# VapC42 and a Two-Helix Binding Face: Substitutions at Positions 25 to 67

Target, ribonuclease VapC42 from Mycobacterium tuberculosis (possibly one domain of it): MIVDTSAIVAIVSGESGAQVLKEALERSPNSRMSAPNYVELCAIMQRRDRPEISRLVDRLLDDYGIQVEAVDADQARVAAQAYRDYGRGSGHPARLNLGDTYSYALAQVTGEPLLFRGDDFTHTDIRPACT
Starting design, a 79-residue minibinder: SYRAIFAQLDSPEERRQVLAQFPDAADLLQYLLQLEEAAGDPDDDSPEAREAREEMEFVDELMVELDEVMRERRARAAA

Modelled complex:
């Protein structure tokens, strides 16, 4: 299962439906997150003078068995095309940001479903991991 | 609060045992984010904001202690 940053943010924020996301992660011991999405997650969670939060983020990923996956050239080409087709300024209702394109690309090249929160990916051809 | 729970512990061994059974990282992150919201702006002087900041500081110190315990265990296992 491929994990977008939005799924982890929803879990740690206690959003409605976060329990469904937690259960999906618990059932998938070999989940992956694209390296740019890991950086995005760290940036969202970063707090000045609070390195313990960053350590907890890493511990959370380890607890769920989420591996950070490098971006290769094939993924980069898929991400670039996804931004063109679904990105902000494309006119498409998905309105993917740059970070979304890496989650999209990893899911597409692996053929695995994507775990996410929000509406953006629902307007794409991505297979959702849960509904 | 974690401050109250840990105030009842008298030894480093008891603290390490409780830390070894600490809640998962997702629950701790959610708790810290709730405390951050309660703390509000840095100049918020309400009792709730002050208490939230004290609890955040305490949890941060616990996490440093947990990291130290885990490093010591890894070093011993690698020898």
């Amino acid at each position: 299962m491929i994990v977008d940053t939005s799924a982890i943010v929803a879990i740690v924020s206690g959003e409605s439906g976060a329990q469904v996301l937690k259960e999906a992660l618990e059932r998938s011991p070999n989940s992956r997150m694209s390296a740019p999405n890991y950086v995005e997650l760290c940036a969202i969670m970063q707090r000045r003078d609070r390195p313990e939060i960053s350590r907890l983020v890493d511990r959370l990923l380890d607890d769920y068995g989420i591996q950070v996956e490098a971006v290769d050239a094939d993924q980069a080409r898929v991400a670039a095309q996804a931004y063109r087709d679904y990105g902000r300024g494309s006119g498409h209702p998905a309105r993917l940001n740059l970070g979304d394109t890496y989650s999209y690309a990893l899911a597409q090249v692996t053929g695995e479903p994507l775990l996410f929160r929000g509406d953006d990916f629902t307007h794409t051809d991505i297979r959702p991991a849960c509904t | 609060s974690y401050r109250a729970i840990f105030a009842q512990l008298d030894s480093p061994e008891e603290r390490r045992q409780v830390l070894a059974q600490f809640p998962d990282a997702a629950d701790l992150l959610q708790y810290l984010l709730q405390l951050e919201e309660a703390a509000g702006d840095p100049d918020d002087d309400s009792p709730e904001a002050r208490e939230a900041r004290e609890e955040m500081e305490f949890v941060d110190e616990l996490m440093v202690e947990l990291d130290e315990v885990m490093r010591e265990r890894r070093a011993r296992a690698a020898a």

VapC proteins are the toxin halves of bacterial toxin-antitoxin pairs. The structures and binding outcomes here are all computed; plausible as they may be, they are predictions, not measurements.

The site on the target mixes two kinds of surface. One is greasy: I8, I11, V12, M45, I53, L56, V57 and L60. The other is charged, mostly positive: K22, R47, R48, R50, R55 and R59, with the acids E26, E52 and D63 among them. The starting binder meets it with helices 3 and 4. From helix 3, L28, L29, L32 and L33 cover greasy target residues, while D27 pairs with K22 and E36 with R47. From helix 4, M56 and M63 add packing, D60 pairs with R50, and D67 pairs with R55.

Each design below changes the reference, meaning the best design so far. The first reference is the starting design.

## Design 1: A to V at position 26

Label the A to V variant at position 26, in binder helix 3, as gain, loss, or neutral with respect to predicted binding.

Result: Loss, and a large one by prediction. The reference is unchanged. A26 is a small residue resting against the target's L60. With V there, the model cannot settle on a trustworthy placement of the binder, so no new contacts can be read. V is only a little larger and just as greasy, and the known contacts do not explain so steep a fall.

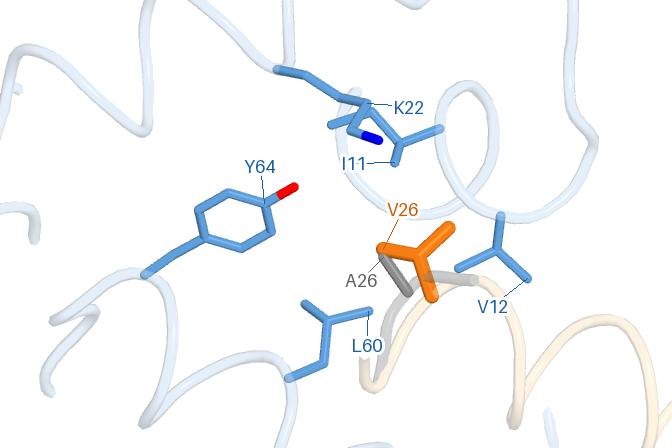
Close-up of A to V at position 26, with the old side chain gray, the new one orange, and target residues I11, V12, K22, L60 and Y64 blue. These views use one predicted model apiece and draw its polar contacts as dashes; the text follows the consensus of the predictions, so the two can differ.

## Design 2: A to H at position 26, Q to L at position 30, D to E at position 60

Could you say whether, after these three substitutions, the binder is predicted to attach to the target better than before?

Result: No, it is expected to attach far less well, and the reference stands. Before the change, A26 touches L60, Q30 lies against V12, and D60 on helix 4 pairs with R50 while sitting close to the like-charged E52. The variant has no reliable modelled pose, so what replaces these contacts is unknown. The three substitutions arrive together, and nothing here separates their effects.

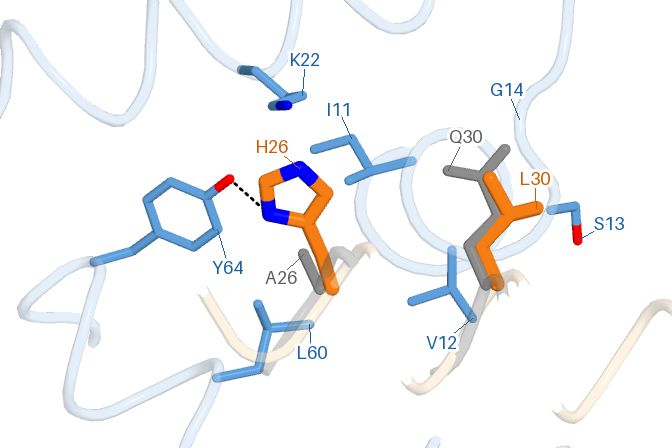
Close-up of A to H at position 26 and Q to L at position 30, with target residues I11, V12, S13, G14, K22, L60 and Y64.

## Design 3: L to I at position 29

Is predicted binding to the target diminished in the L to I variant at position 29?

Result: No, it is essentially undiminished, though not improved, so the reference keeps L29. In helix 3, L29 packs against V12, I53, L56, V57 and L60. I29 keeps V12, L56 and V57 but gives up I53 and L60, and the neighboring L33 loses M45. I has the same size and greasy character as L, which may be why the lost contacts cost so little.

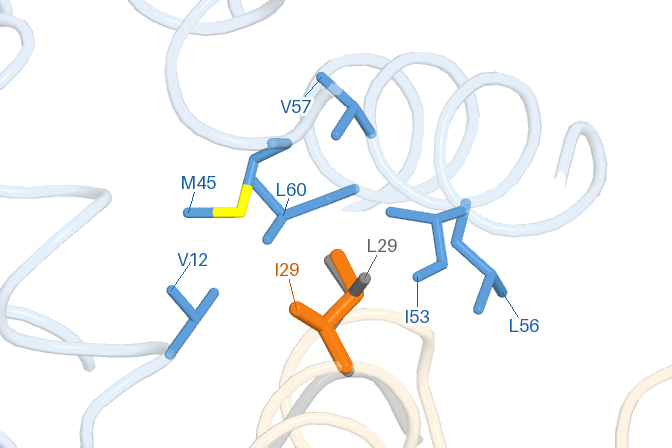
Close-up of L to I at position 29, with target residues V12, M45, I53, L56, V57 and L60.

## Design 4: L to Y at position 28, Q to S at position 30, D to W at position 67

Label this triple variant as gain, loss, or neutral with respect to predicted binding.

Result: Loss, again large in the prediction, and the reference does not move. L28 covers L56, Q30 touches V12, and D67 on helix 4 forms a salt bridge with R55. The model offers no dependable pose for the variant. W has no negative charge to offer R55, which may contribute, but the shares of the three substitutions cannot be told apart.

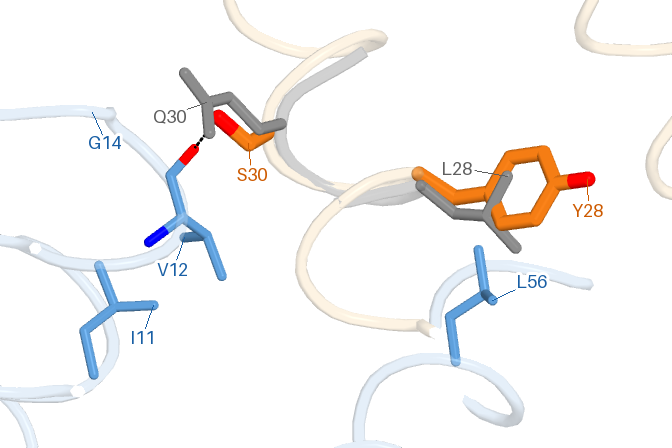
Close-up of Q to S at position 30 and L to Y at position 28, with target residues I11, V12, G14 and L56.

## Design 5: Q to N at position 30

After Q to N at position 30, does the binder attach to the target better than before, as far as the model can tell?

Result: No, it is predicted to attach less well, a plain loss rather than a collapse. Q30 remains in the reference. N30 still touches V12, as Q30 does. The differences lie nearby: A26 and L29 lose L60, L33 loses V12, and E36 picks up R48. N has the same polarity as Q but is shorter, so it may fill this spot less well. That is a tentative reading, since its own contact survives.

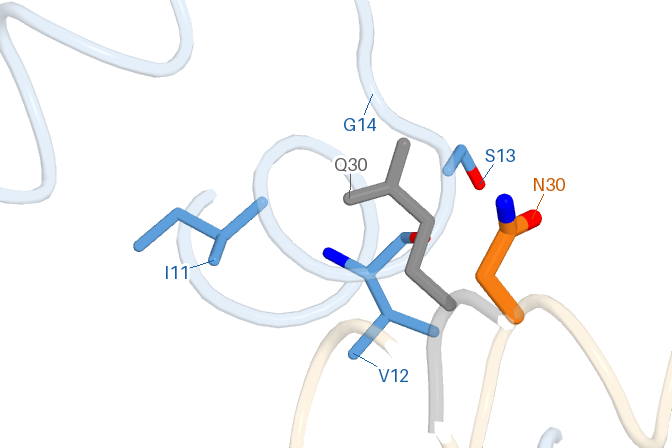
Close-up of Q to N at position 30, with target residues I11, V12, S13 and G14.

## Design 6: E to D at position 36

Is binding diminished in the E to D variant at position 36, according to the prediction?

Result: No; it is predicted to be enhanced, by a clear margin. D36 is carried forward in the new reference. E36 pairs with R47, whereas D36 forms salt bridges with both R48 and R50 and also touches I53. Elsewhere, D24 pairs with K22, the side chain of Q30 hydrogen-bonds to the backbone of S13, and L32 reaches E52. A26, L29 and L33 lose the same contacts as in the previous design, so those losses alone do not decide an outcome. The likely benefit is an acid of a length that suits two arginines.

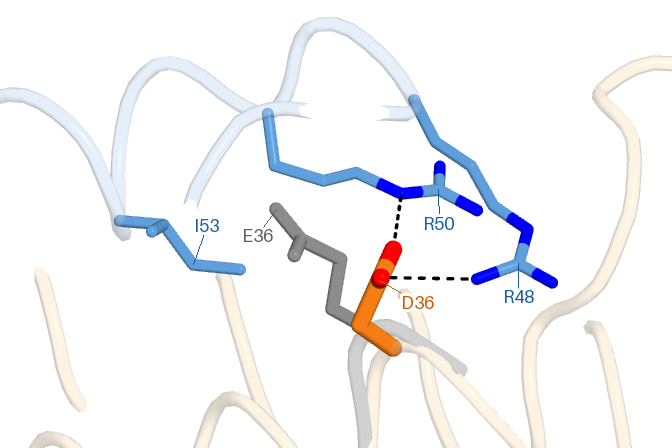
Close-up of E to D at position 36, the old binder laid onto the new pose, with target residues R48, R50 and I53.

## Design 7: D to V at position 27, L to A at position 29, E to T at position 57

Label this triple variant as gain, loss, or neutral with respect to predicted binding.

Result: Loss, predicted to be large; the reference with D36 stays. D27 pairs with K22, L29 packs on V12, I53, L56 and V57, and E57 on helix 4 sits near the like-charged E52. No pose of the variant can be trusted. A is much smaller than L and would probably leave greasy target surface uncovered, but the other two substitutions may matter as well.

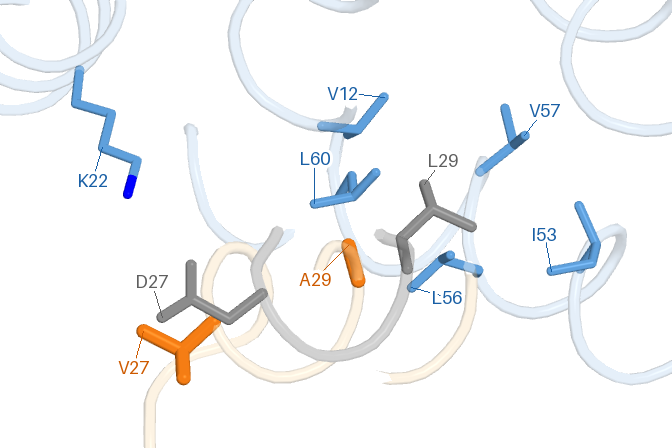
Close-up of L to A at position 29 and D to V at position 27, with target residues V12, K22, I53, L56, V57 and L60.

## Design 8: Q to R at position 30, D to E at position 36, D to S at position 60

Could you say whether these substitutions, one of which restores the starting E36, make the binder attach better in the model?

Result: No, it is predicted to attach less well, by a plain margin, and the reference is kept. The side chain of R30 hydrogen-bonds to the backbone of I11 and V12, but its charge sits close to K22. E36 loses the salt bridges D36 makes with R48 and R50, keeping a side-chain hydrogen bond to the backbone of R48. S60 bonds to E52 and gives up the pairing of D60 with R55. L32 also loses E52 and I53. Fewer opposite-charge pairs may explain the drop, with no single substitution to blame.

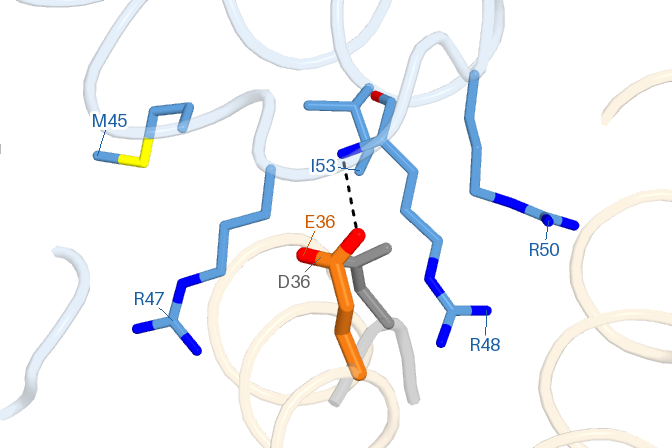
Close-up of D to E at position 36, with target residues M45, R47, R48, R50 and I53.

## Design 9: L to I at position 32

Is predicted binding diminished in the L to I variant at position 32?

Result: Yes, greatly diminished, so L32 stays. L32 sits mid-interface on helix 3, packing on E52, I53 and L56; I32 keeps only I53. Around it, D36 trades R48 for R47 and loses I53, Q30 loses its bond to the S13 backbone, and A26 regains L60. L and I are equally large and greasy, so the difference probably lies in side-chain shape. The same exchange at position 29 is nearly neutral.

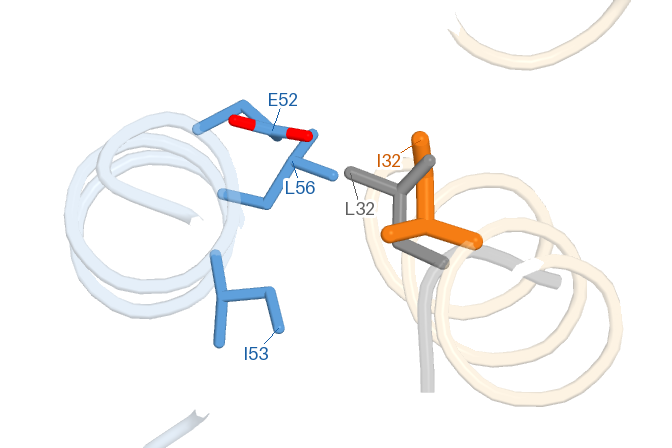
Close-up of L to I at position 32, with target residues E52, I53 and L56.

## Design 10: A to K at position 25, A to M at position 26, Q to W at position 30

Label this triple variant as gain, loss, or neutral with respect to predicted binding.

Result: Gain, a clear one in the prediction, and all three substitutions enter the reference. A25 touches R59 and L60; K25 adds L56 and D63, with a salt bridge to D63. A26 only grazes its surroundings, while M26 packs on I8, I11, L60 and Y64. W30 rests on V12 and S13, though the bond from Q30 to the S13 backbone is gone. Larger side chains probably cover more of the target's greasy surface, but the credit belongs to the three jointly.

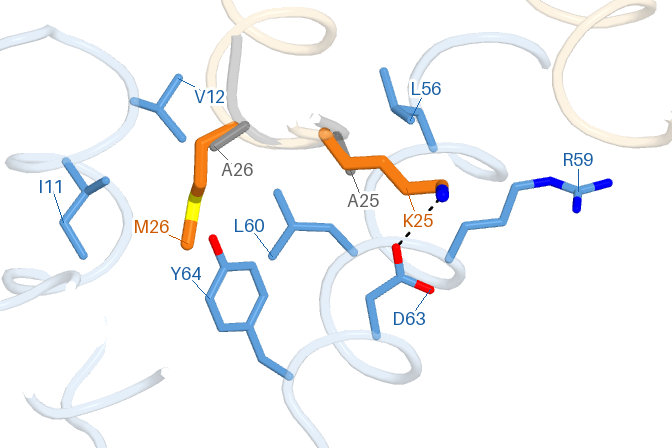
Close-up of A to K at position 25 and A to M at position 26, with target residues I11, V12, L56, R59, L60, D63 and Y64.

## Design 11: L to M at position 29, L to G at position 32, G to D at position 40

After these three substitutions, is the binder expected to attach to the target better than before?

Result: No, far less well by prediction, and the reference holds. L29 packs on V12, M45, L56, V57 and L60, and L32 on E52, I53 and L56. G40, in a loop, uses its backbone to hydrogen-bond with R48 and R50. The variant's pose is too uncertain to read. G has no side chain to cover I53 and L56, a plausible part of the loss, though the trio is not separated.

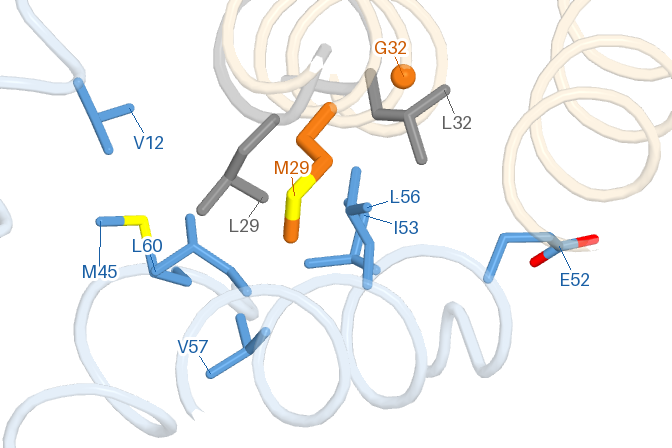
Close-up of L to M at position 29 and L to G at position 32, the variant laid onto the earlier design's pose, with target residues V12, M45, E52, I53, L56, V57 and L60.

## Design 12: D to N at position 41, E to P at position 57, M to I at position 63

Is predicted binding diminished in this triple variant?

Result: Yes, severely, and none of the three is adopted. D41, in a loop, pairs with R48. E57 makes little contact with E52, and M63 packs on L56 and R59. The model does not place the variant with any certainty. N is neutral and cannot form the salt bridge to R48, which may hurt, but the individual contributions remain unknown.

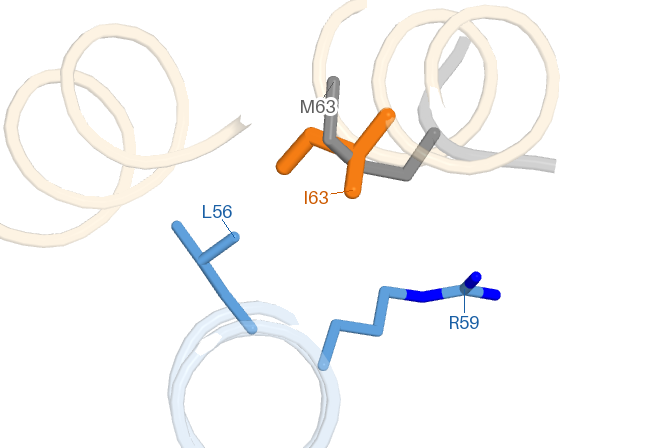
Close-up of M to I at position 63, the variant laid onto the earlier design's pose, with target residues L56 and R59.

## Design 13: A to D at position 39

Label the A to D variant at position 39 as gain, loss, or neutral with respect to predicted binding.

Result: Loss, large in the prediction, so A39 remains. A39 lies near the end of helix 3 and has only marginal contact with R50. An acid near an arginine might look promising, yet the variant yields no credible pose. The contacts do not explain why.

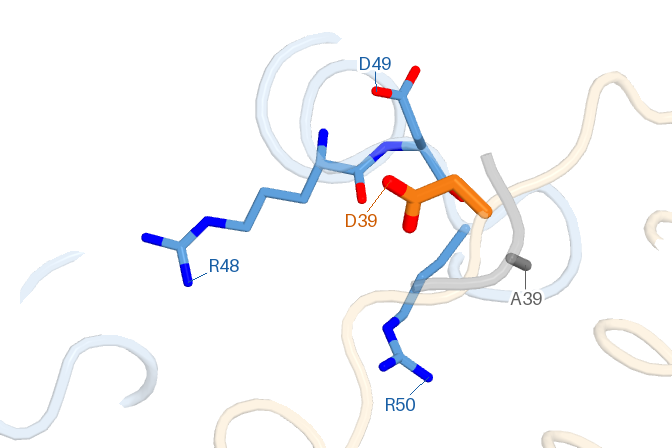
Close-up of A to D at position 39, with target residues R48, D49 and R50.

## Design 14: K to F at position 25

With F in place of K at position 25, does the binder attach to the target better than before, in the model's estimate?

Result: Yes, it is predicted to attach better, by a clear margin, and F25 joins the reference. F25 touches the same four residues as K25 (L56, R59, L60 and D63) but gives up the salt bridge to D63. R74 on helix 4 now packs on D63, and its side chain hydrogen-bonds to the D63 backbone. D24 loses its bond to Y64. A greasy aromatic ring probably suits L56 and L60 better than a charged chain does.

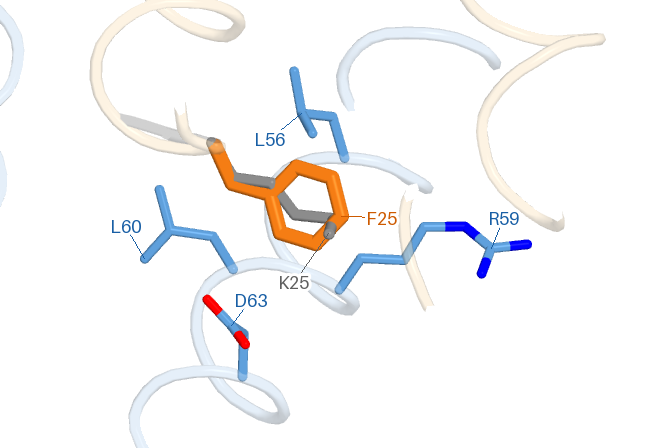
Close-up of K to F at position 25, with target residues L56, R59, L60 and D63.

## Design 15: L to H at position 32

Is predicted binding diminished in the L to H variant at position 32?

Result: Yes, greatly, and L32 is retained. L32 packs on E52, I53 and L56. With H there, no pose is reliable enough to show what replaces those contacts. H is more polar than L, so it is probably a poorer partner for I53 and L56.

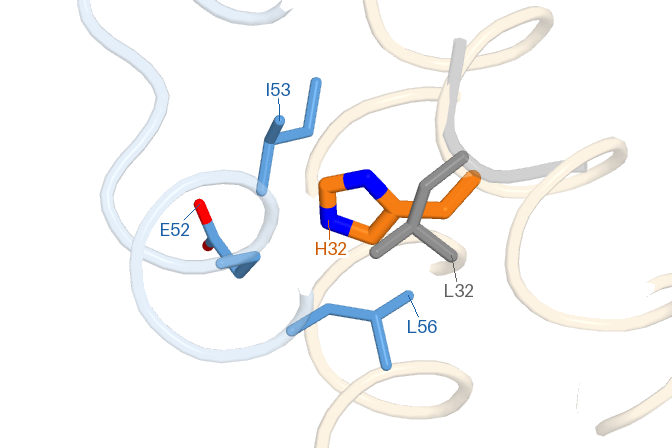
Close-up of L to H at position 32, the variant laid onto the earlier design's pose, with target residues E52, I53 and L56.

## Design 16: L to T at position 33, E to M at position 37, M to L at position 63

Label this triple variant as gain, loss, or neutral with respect to predicted binding.

Result: Loss, a large one as modelled, leaving the reference as it is. L33 packs on M45, E37 forms salt bridges with R47 and R48, and M63 covers L56 and R59. The variant's placement is unresolved. M carries no charge to pair with the two arginines, which may be part of the cause, but the three effects cannot be divided.

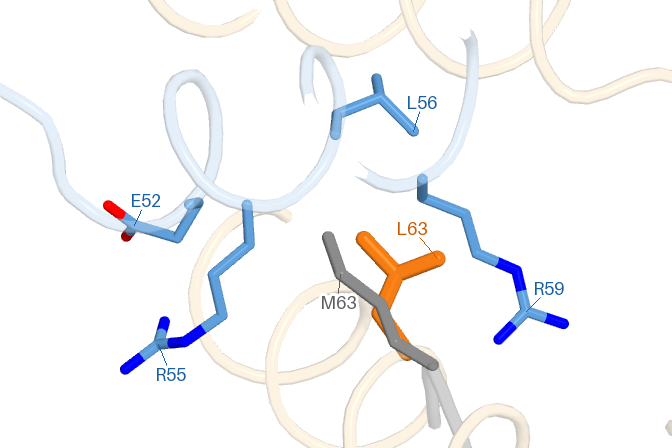
Close-up of M to L at position 63, with target residues E52, R55, L56 and R59.

## Design 17: M to K at position 63

Could you say whether, after M to K at position 63, the binder is predicted to attach better than before?

Result: No, far less well in the prediction, and M63 stays. Here the pose can be read. K63 still packs on R59, and its backbone hydrogen-bonds to that residue, but it loses L56 and brings its positive charge close to R55. D67 also loses its packing on R59. Placing a positive charge among arginines is the likely problem.

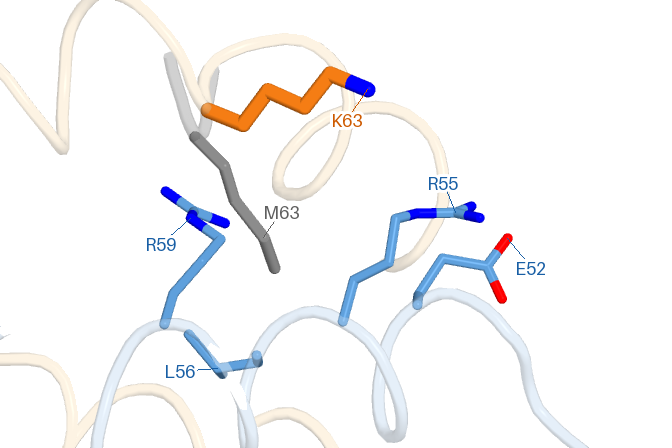
Close-up of M to K at position 63, with target residues E52, R55, L56 and R59.

## The design that leads overall

The best design is the one reached with F25. It differs from the start by A to F at position 25, A to M at 26, Q to W at 30 and E to D at 36, and is predicted to bind far better than the starting design.

Final design: SYRAIFAQLDSPEERRQVLAQFPDFMDLLWYLLQLDEAAGDPDDDSPEAREAREEMEFVDELMVELDEVMRERRARAAA

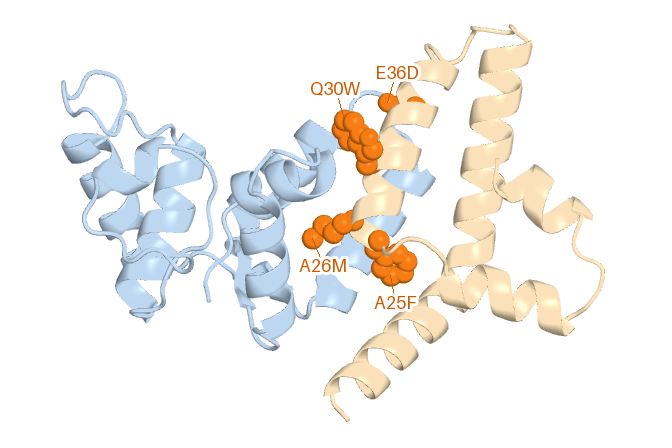
The whole final complex, target pale blue and binder pale orange, with the side chains that differ from the start as orange spheres.

## What this target wants from a binder

The predictions favor a greasy stripe along helix 3. F25, M26, L28, L29, L32 and L33 cover I11, M45, I53, L56, V57 and L60, with W30 on V12 and S13. Position 32 is the strictest: I and H each fail there alone, so L is the safe choice. Position 29 tolerates I. At 25, F is favored over K in a direct comparison. The support for M26 and W30 comes only from a joint change, while V at 26 and N at 30 do worse alone.

Around that stripe, the predictions favor acids facing the target's basic residues: D24 toward K22, D36 toward R48 and R50, E37 toward R47 and R48, D41 toward R48, D60 toward R55, and D67 toward R59. Only position 36 has direct evidence, with D preferred to E. On helix 4, M63 should stay uncharged and greasy, since K is strongly disfavored near R55, while R74 suits the acidic D63.

What to avoid, then, is a positive charge beside the arginines, a polar or reshaped side chain at 32, and D at 39, even though the reason for that last one remains unclear.